# Substitutions in a minibinder against MutT

The target is the DNA mismatch repair protein MutT from Actinomycetes.

Target sequence: MDIRVAAYGVIVDNDRILLAHWNEGGRSGWTLPGGGIDPGEDPVDAVVREIAEETGYEAVAGDLLGIDSHIVPAEARFVEDAGPLHALRIVYRASVVGGTLTNELDGTTDEARWFPLHSIPSRRVELVNVALGMAGLA

Starting binder sequence: QETALERRLNRRGRAIEESEDHEMAPFAFEQLVKEDLGLEDLSYDQLFDELSEFARFIREGRGTPAEFFRRLAERYR

Co-folded model of the target and the binder:
């Protein structure tokens, strides 16, 4: 079984949440800033790095809000002879302490934007809903 | 000659395959089925089963994404 670990940030300021727009091959949707943890990298460092890459902001991670765990069964994998994939998504509360909102140029996200908590786009990945629940903002 | 729909389905289908690295495949697959095929009534279990079949289809080299999605649309018409 392959295990994949990623870290994400819930960043809320003035009743607005910061989201990143995933866009790949004509499919798109809003997600939390974050991504996979590099080998040897602590989860808090990963989330800070990904926030900087995707949004341009310097952030600090605060409370651990939760860990989302799910399994992609082997039959749903695109790689021949791959075992099941266990995905662990570590969710932190995070705060902006510097930087300027800047869209990522050469990654899988193409825009970062603040949304009012009462007006979050419906075209969003389920992780956003899970994390809002973790943060008591649902 | 490849139609505009076939080009779109192939491009977006390949994007689903690529999105496994970012754990976006289920979201992208669901959006393709709803938005490109207009099939809004599949249950979660049906979507999961079809995603699994799509992965198998691609893995086994059985054809293009457009060929898969045309057959999928026929199954749920």
């Amino acid at each position: 079984m392959d295990i994949r670990v990623a870290a994400y940030g819930v960043i809320v300021d003035n009743d607005r949440i910061l989201l990143a727009h995933w866009n790949e091959g004509g499919r798109s949707g809003w997600t939390l800033p974050g991504g996979g943890i590099d080998p040897g990298e602590d989860p808090v460092d990963a989330v800070v790095r990904e926030i900087a890459e995707e949004t341009g902001y310097e952030a600090v991670a605060g409370d651990l809000l939760g860990i989302d765990s799910h399994i992609v069964p082997a039959e749903a994998r695109f790689v021949e002879d791959a075992g099941p994939l266990h995905a662990l998504r570590i969710v932190y509360r995070a705060s902006v302490v510097g930087g300027t909102l800047t869209n990522e140029l050469d990654g899988t996200t193409d825009e970062a934007r603040w949304f009012p908590l009462h007006s979050i786009p419906s075209r969003r990945v389920e992780l956003v809903n899970v994390a809002l629940g973790m943060a008591g903002l649902a | 000659q490849e139609t505009a729909l076939e080009r779109r389905l192939n491009r977006r289908g390949r994007a689903i395959e690529e999105s496994e690295d970012h754990e976006m495949a289920p979201f992208a697959f669901e959006q393709l089925v709803k938005e490109d095929l207009g099939l809004e009534d599949l249950s979660y279990d049906q979507l999961f089963d079809e995603l699994s079949e799509f992965a198998r289809f691609i893995r086994e080299g059985r054809g293009t994404p457009a060929e898969f999605f045309r057959r999928l649309a026929e199954r749920y018409r």

All structures and binding effects described here come from computational prediction, not from laboratory experiments.

## The binder's helices and first loop

Step 1, p.Glu17Ala + p.Phe29Met, ranks worse than the starting sequence, which remains the working design. The substitutions remove a charge from helix 1 and an aromatic ring from helix 2. Neither version docks reliably, so contacts offer no explanation.

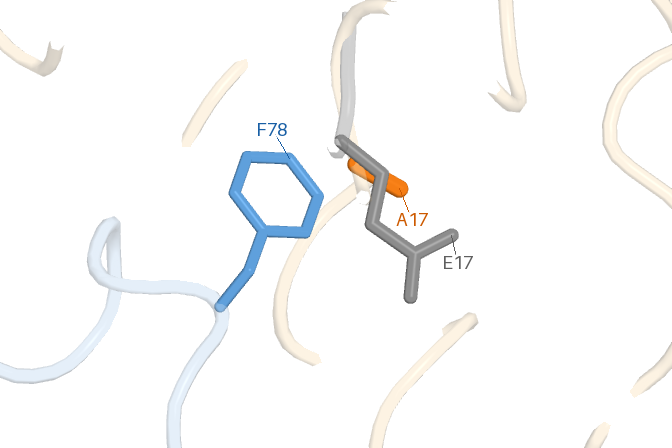
p.Glu17Ala near target Phe78, with the old binder overlaid on the new pose; close-ups show old side chains in gray, new ones in orange and target residues in blue. These views use one predicted model apiece and draw its polar contacts as dashes; a bond that most other predictions lack is treated as absent in the text.

In step 2, p.Asp21Leu + p.Glu35Leu + p.Phe48Pro gives a poorer predicted binder and is dropped. Placement on the target stays uncertain. Two acidic groups are lost, and proline may disturb helix 3.

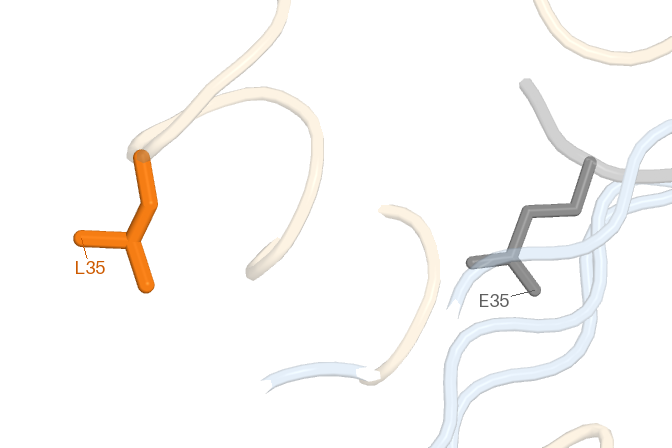
p.Glu35Leu, with the old binder overlaid on the new pose and no target residue near enough to draw.

Step 3, p.Glu18Thr + p.Asp21Ala + p.Glu23Tyr, is predicted to bind worse and is discarded. It strips acidic side chains from helix 1 and the following loop, with no dependable pose to interpret.

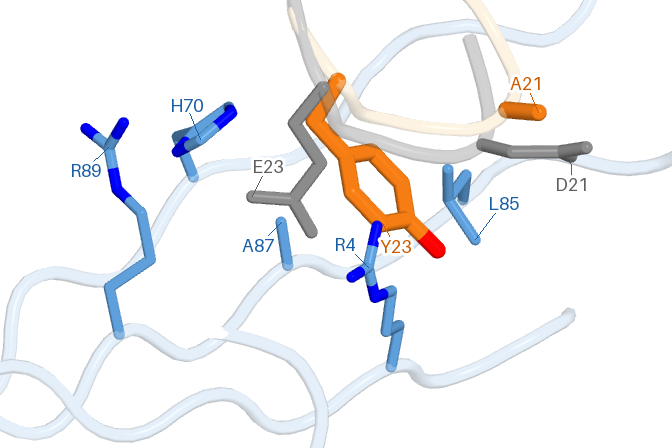
p.Glu23Tyr and p.Asp21Ala with target Arg4, His70, Leu85, Ala87 and Arg89.

With p.Asp36Gln, step 4 ranks worse and is not kept. This helix 2 position loses a negative charge, but docking is too uncertain to identify a partner for it.

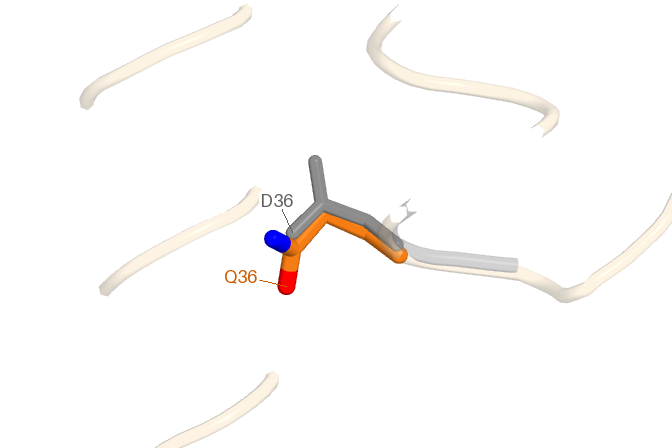
p.Asp36Gln, with the old binder overlaid on the new pose and no target residue within drawing range.

Step 5, p.Glu23Leu + p.Ser52Ile, yields a better predicted binder and becomes the working design. A credible pose emerges: the binder's loop residue Leu23 rests against target Leu85 and Ala87, and its Ile52, in helix 3, meets target Glu75 and Ala76. Either new nonpolar surface could help settle the binder.

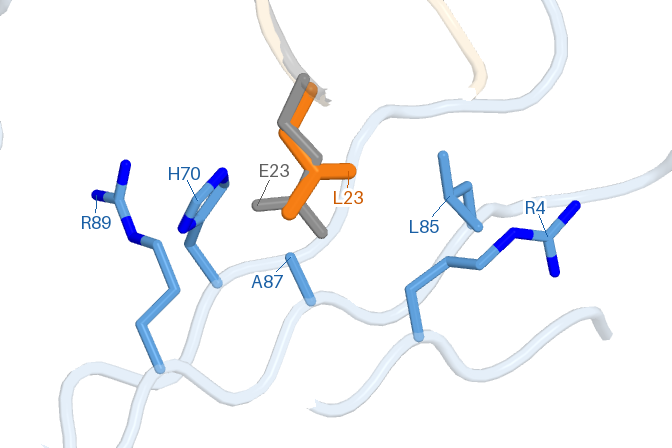
p.Glu23Leu with target Arg4, His70, Leu85, Ala87 and Arg89.

## Around target Phe78, Trp22 and Arg27

For step 6, p.Ile16Trp + p.Ile52Lys + p.Ile58His, the prediction is worse binding, and the variant is dropped. In the working design, Ile16 and Ile58 lie against target Phe78, and Ile52 against target Glu75 and Ala76. With bulkier or more polar replacements, the pose becomes unreliable, possibly because nonpolar packing is disrupted.

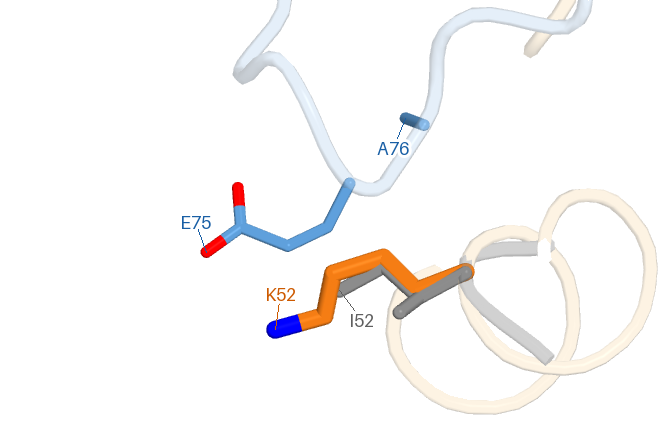
p.Ile52Lys beside target Glu75 and Ala76.

Step 7, p.Glu17Phe + p.Met24Ile + p.Ala25Phe, ranks far worse and is rejected. Beforehand, the binder's Glu17 contacts target Phe78, its Ala25 grazes that ring, and its Met24 sits against target Trp22 and Val125. Afterwards the pose is undefined. The added rings may crowd the interface or the binder's own fold.

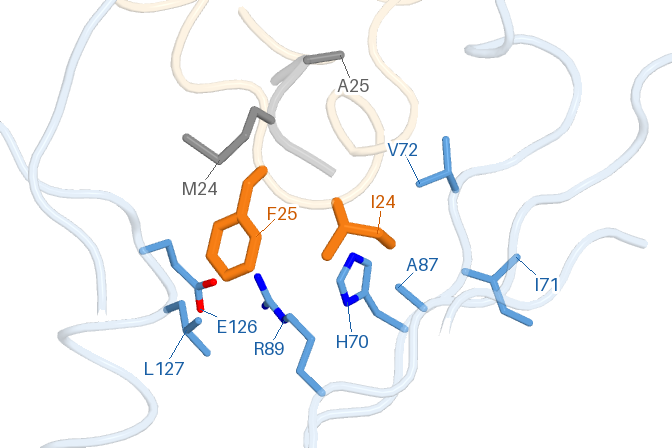
p.Met24Ile and p.Ala25Phe overlaid on the earlier pose, with target His70, Ile71, Val72, Ala87, Arg89, Glu126 and Leu127.

In step 8, p.Arg12Ser is predicted to bind better and joins the working design. The binder's Arg12, in helix 1, presses against target Arg27, bringing positive charges together. Serine only brushes target Gly25 and Arg27, so the gain probably comes from relieving repulsion.

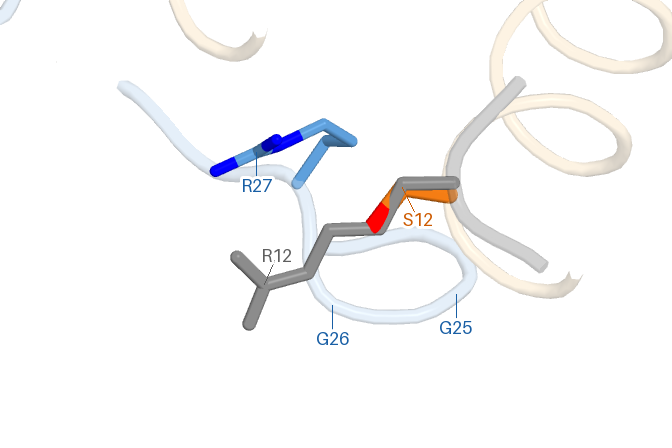
p.Arg12Ser with target Gly25, Gly26 and Arg27.

Step 9, p.Ile16Leu + p.Glu35Ile, is a far poorer predicted binder and is discarded. The binder's Glu35 forms salt bridges with target Arg27 and Arg123, which isoleucine cannot do, and the variant no longer docks convincingly. Lost charge pairing is a likely cause, although reshaping binder residue 16 beside target Phe78 may contribute.

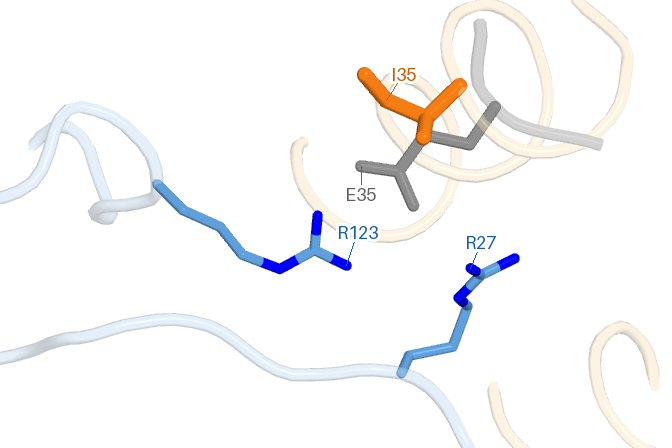
p.Glu35Ile overlaid on the earlier pose, with target Arg27 and Arg123.

## The loop and helix 2, near target Arg89 and Trp22

Step 10, p.Leu23Glu, ranks better and is carried forward, restoring the original loop residue. The binder's Leu23, by now against target Arg89, gives way to a glutamate that only skims target Arg4, Tyr8, His70 and Ala87. Binder Glu18 also approaches the like-charged target Glu24. These contacts do not explain the gain, though an acid may suit the nearby arginines.

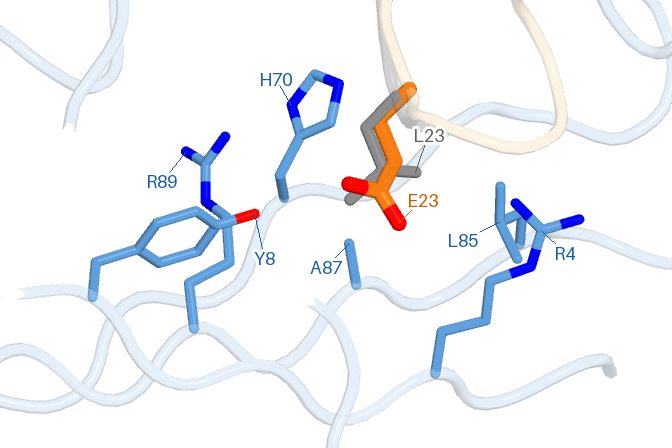
p.Leu23Glu among target Arg4, Tyr8, His70, Leu85, Ala87 and Arg89.

At step 11, p.Phe27Leu is predicted to bind worse and is set aside. The binder's Phe27 spreads across target Trp22, Gly29, Arg123, Arg124 and Val125, whereas leucine retains only Arg124 and Val125. The smaller footprint seems to outweigh the separation of binder Glu18 from target Glu24.

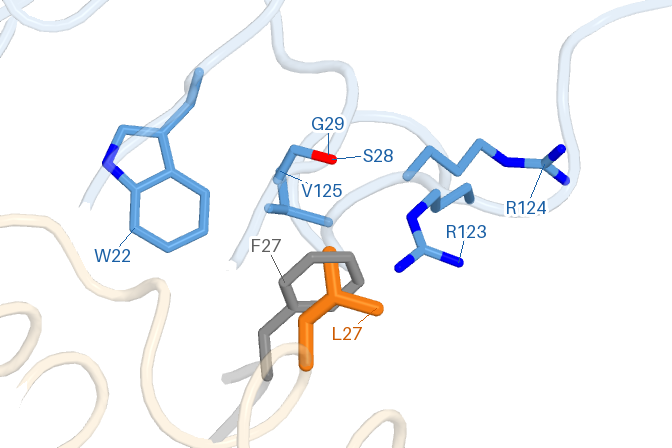
p.Phe27Leu with target Trp22, Ser28, Gly29, Arg123, Arg124 and Val125.

Step 12, p.Glu17Ala + p.Met24Lys + p.Phe27Leu, produces a better predicted binder, and all three substitutions are kept. Binder Lys24 gives up methionine's contact with target Val125, but stays against target Trp22 and adds a salt bridge to target Glu24. Binder Leu27 now reaches that tryptophan too, while Ala17 preserves contact with target Phe78.

Elsewhere on the binder, Ser12 hydrogen-bonds to the backbone of target Gly25 as Ala15 leaves that residue, His22 meets target Val72 and Leu85, and Glu18 moves away from target Glu24. Since p.Phe27Leu alone ranks worse, the benefit presumably involves its companions, but neither is isolated.

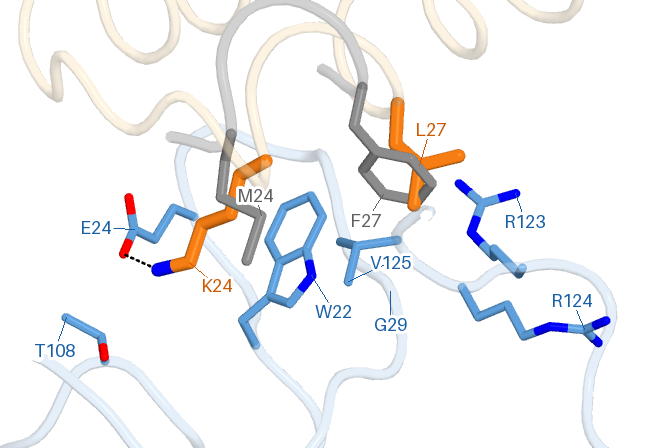
p.Phe27Leu and p.Met24Lys with target Trp22, Glu24, Gly29, Thr108, Arg123, Arg124 and Val125.

With p.Ala28Met + p.Phe54Tyr, step 13 ranks better and becomes the working design. The longer binder Met28 adds target Trp22 to alanine's contact with target Arg27, plausibly filling spare room. Binder Tyr54 keeps a ring against target Phe78. In the binder's loop, Glu23 trades packing against target Arg89 for contact with target Val125 and a hydrogen bond to the target's Leu127 backbone, while Glu20 loses a salt bridge to target Arg77. Credit cannot be divided between the substitutions.

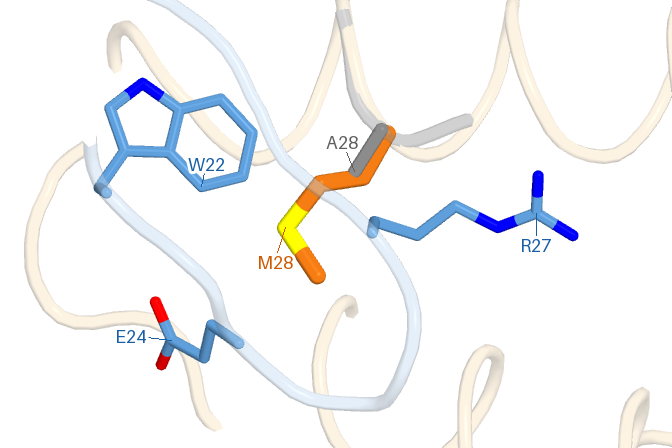
p.Ala28Met with target Trp22, Glu24 and Arg27.

Step 14, p.Glu23Ala + p.Lys24Gln, is predicted to bind far worse and is dropped. Binder Ala23 lacks glutamate's salt bridge to target Arg89 and its hydrogen bond to the target's Leu127 backbone. Binder Gln24 still lies against target Trp22 but loses the salt bridge to target Glu24. Together, these neighboring charges appear important.

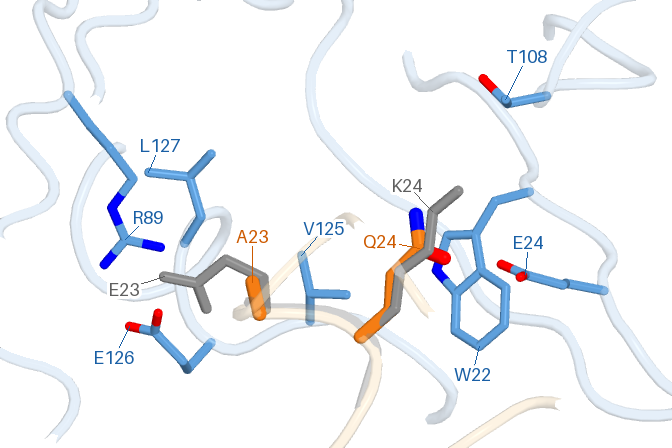
p.Glu23Ala and p.Lys24Gln with target Trp22, Glu24, Arg89, Thr108, Val125, Glu126 and Leu127.

Step 15, p.Ala17Tyr + p.Glu23Tyr, ranks far worse and is not retained. Binder Tyr17 still meets target Phe78, but Tyr23 only grazes target Tyr8 and Arg89, forfeiting glutamate's polar bonds. Binder Asp21 nears the like-charged target Glu24, and binder Leu51 leaves target Phe78. New hydrogen bonds elsewhere apparently fail to compensate.

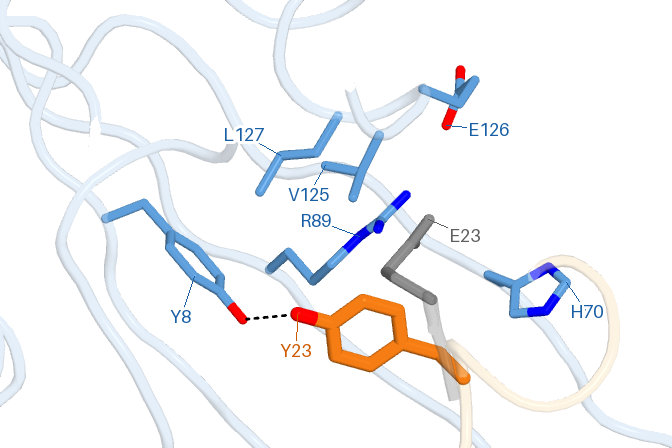
p.Glu23Tyr with target Tyr8, His70, Arg89, Val125, Glu126 and Leu127.

In step 16, p.Glu23Asp + p.Leu32Arg + p.Ile58Tyr gives a far poorer predicted binder, with no trustworthy pose, and is discarded. Binder Asp23 keeps the charge but may fall short of target Arg89. Binder Arg32 puts positive charge where leucine brushes target Arg27, and binder Tyr58 adds bulk beside target Phe78. Any of these could be responsible.

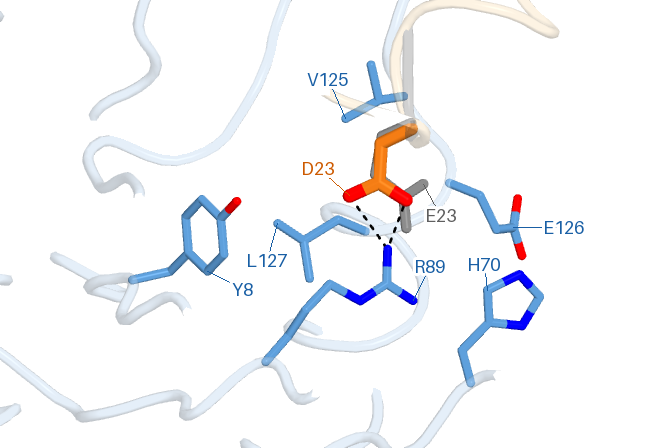
p.Glu23Asp with target Tyr8, His70, Arg89, Val125, Glu126 and Leu127.

## Helices 1 and 3, near target Phe78 and Gly25

Step 17, p.Arg11Glu + p.Ala17Met + p.Ala55Tyr, is predicted to bind far worse and is rejected. Binder Glu11 loses arginine's contact with target Gly25. Binder Met17 stays against target Phe78, and binder Tyr55 adds target Arg77 to alanine's contacts with target Ala76 and Phe78. Although other contacts form, binder Ile16 leaves target Phe78 and binder Glu23 loses its packing against target Leu127, suggesting that the larger side chains displace their neighbors.

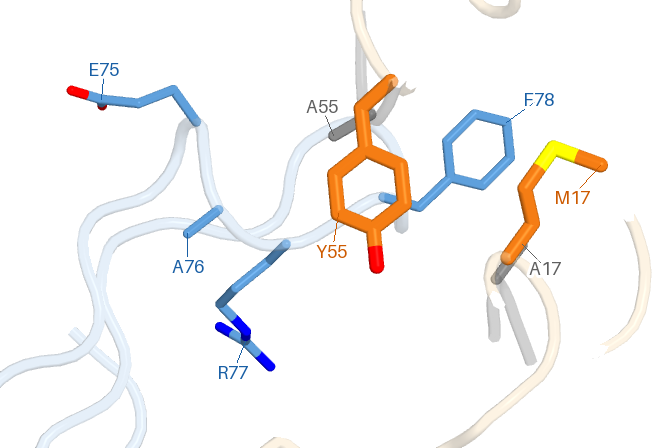
p.Ala55Tyr and p.Ala17Met with target Glu75, Ala76, Arg77 and Phe78.

Step 18, p.Tyr44Glu + p.Leu51Phe + p.Ile58Met, ranks better and is adopted. Within helix 3, Phe51 reaches target Ala76 as well as the Phe78 that leucine touches, and Met58 maintains contact with that ring. Binder residue 44 has no lasting target contact in either form, and binder Ala15 slips off target Glu24. Fuller nonpolar packing is a plausible explanation, though no substitution is tested alone.

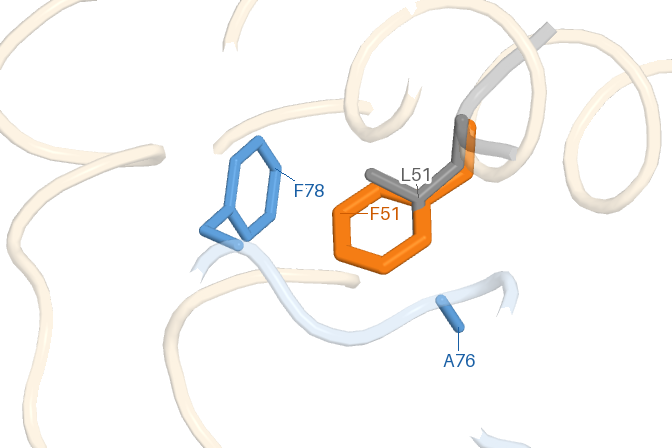
p.Leu51Phe beside target Ala76 and Phe78.

In step 19, p.Arg11Ile ranks about the same, so the working design keeps arginine. Both side chains lie against target Gly25, suggesting that this contact does not need a positive charge.

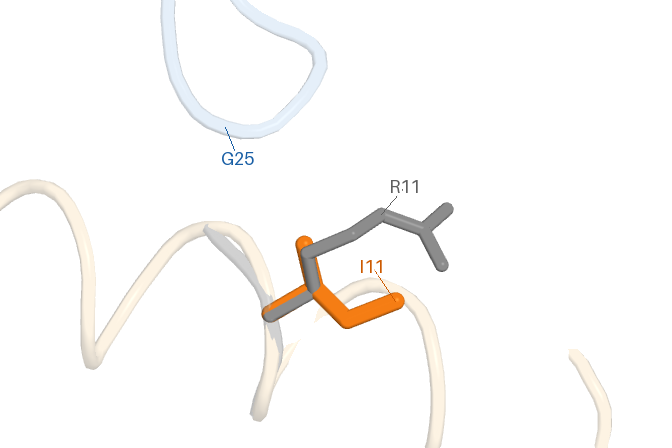
p.Arg11Ile next to target Gly25.

## The interface as a whole

The best design overall comes from step 18. It has a confidently modelled interface and is predicted to bind far better than the starting sequence.

Final binder sequence: QETALERRLNRSGRAIAESEDHEKAPLMFEQLVKEDLGLEDLSEDQLFDEFIEYARFMREGRGTPAEFFRRLAERYR

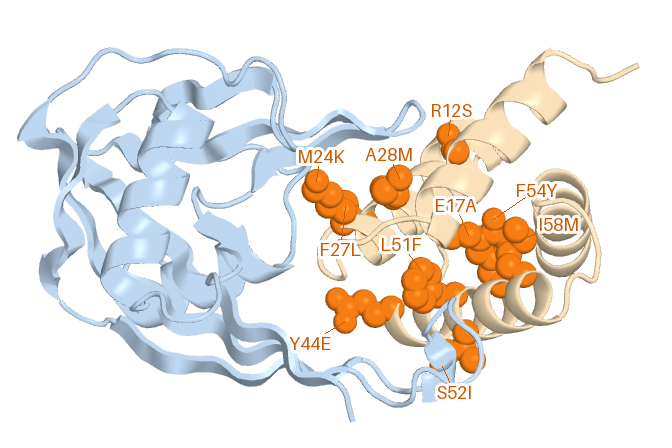
The final complex, with the target in pale blue, the binder in pale orange and side chains that differ from the start as orange spheres.

The predictions favor a largely nonpolar cradle for target Phe78, built from binder Ile16, Ala17, Phe51, Tyr54, Ala55 and Met58, with Ile52 against target Glu75 and Ala76. They also favor covering target Trp22 with the aliphatic chains of binder Lys24, Leu27 and Met28. Leucine at binder position 27 is favored only in combination, so its surroundings matter.

Around these patches, the predictions favor complementary charges: binder Glu23 with target Arg89, binder Lys24 with target Glu24, binder Glu35 with target Arg27 and Arg123, and binder Asp36 with target Arg27. A small polar residue is preferred to arginine at binder position 12.

The predictions argue against placing positive charge near target Arg27, removing the paired charges, or adding bulk at binder positions 16, 17, 25 and 55. Most of these warnings rest on combined substitutions, so they describe regions more reliably than individual residues.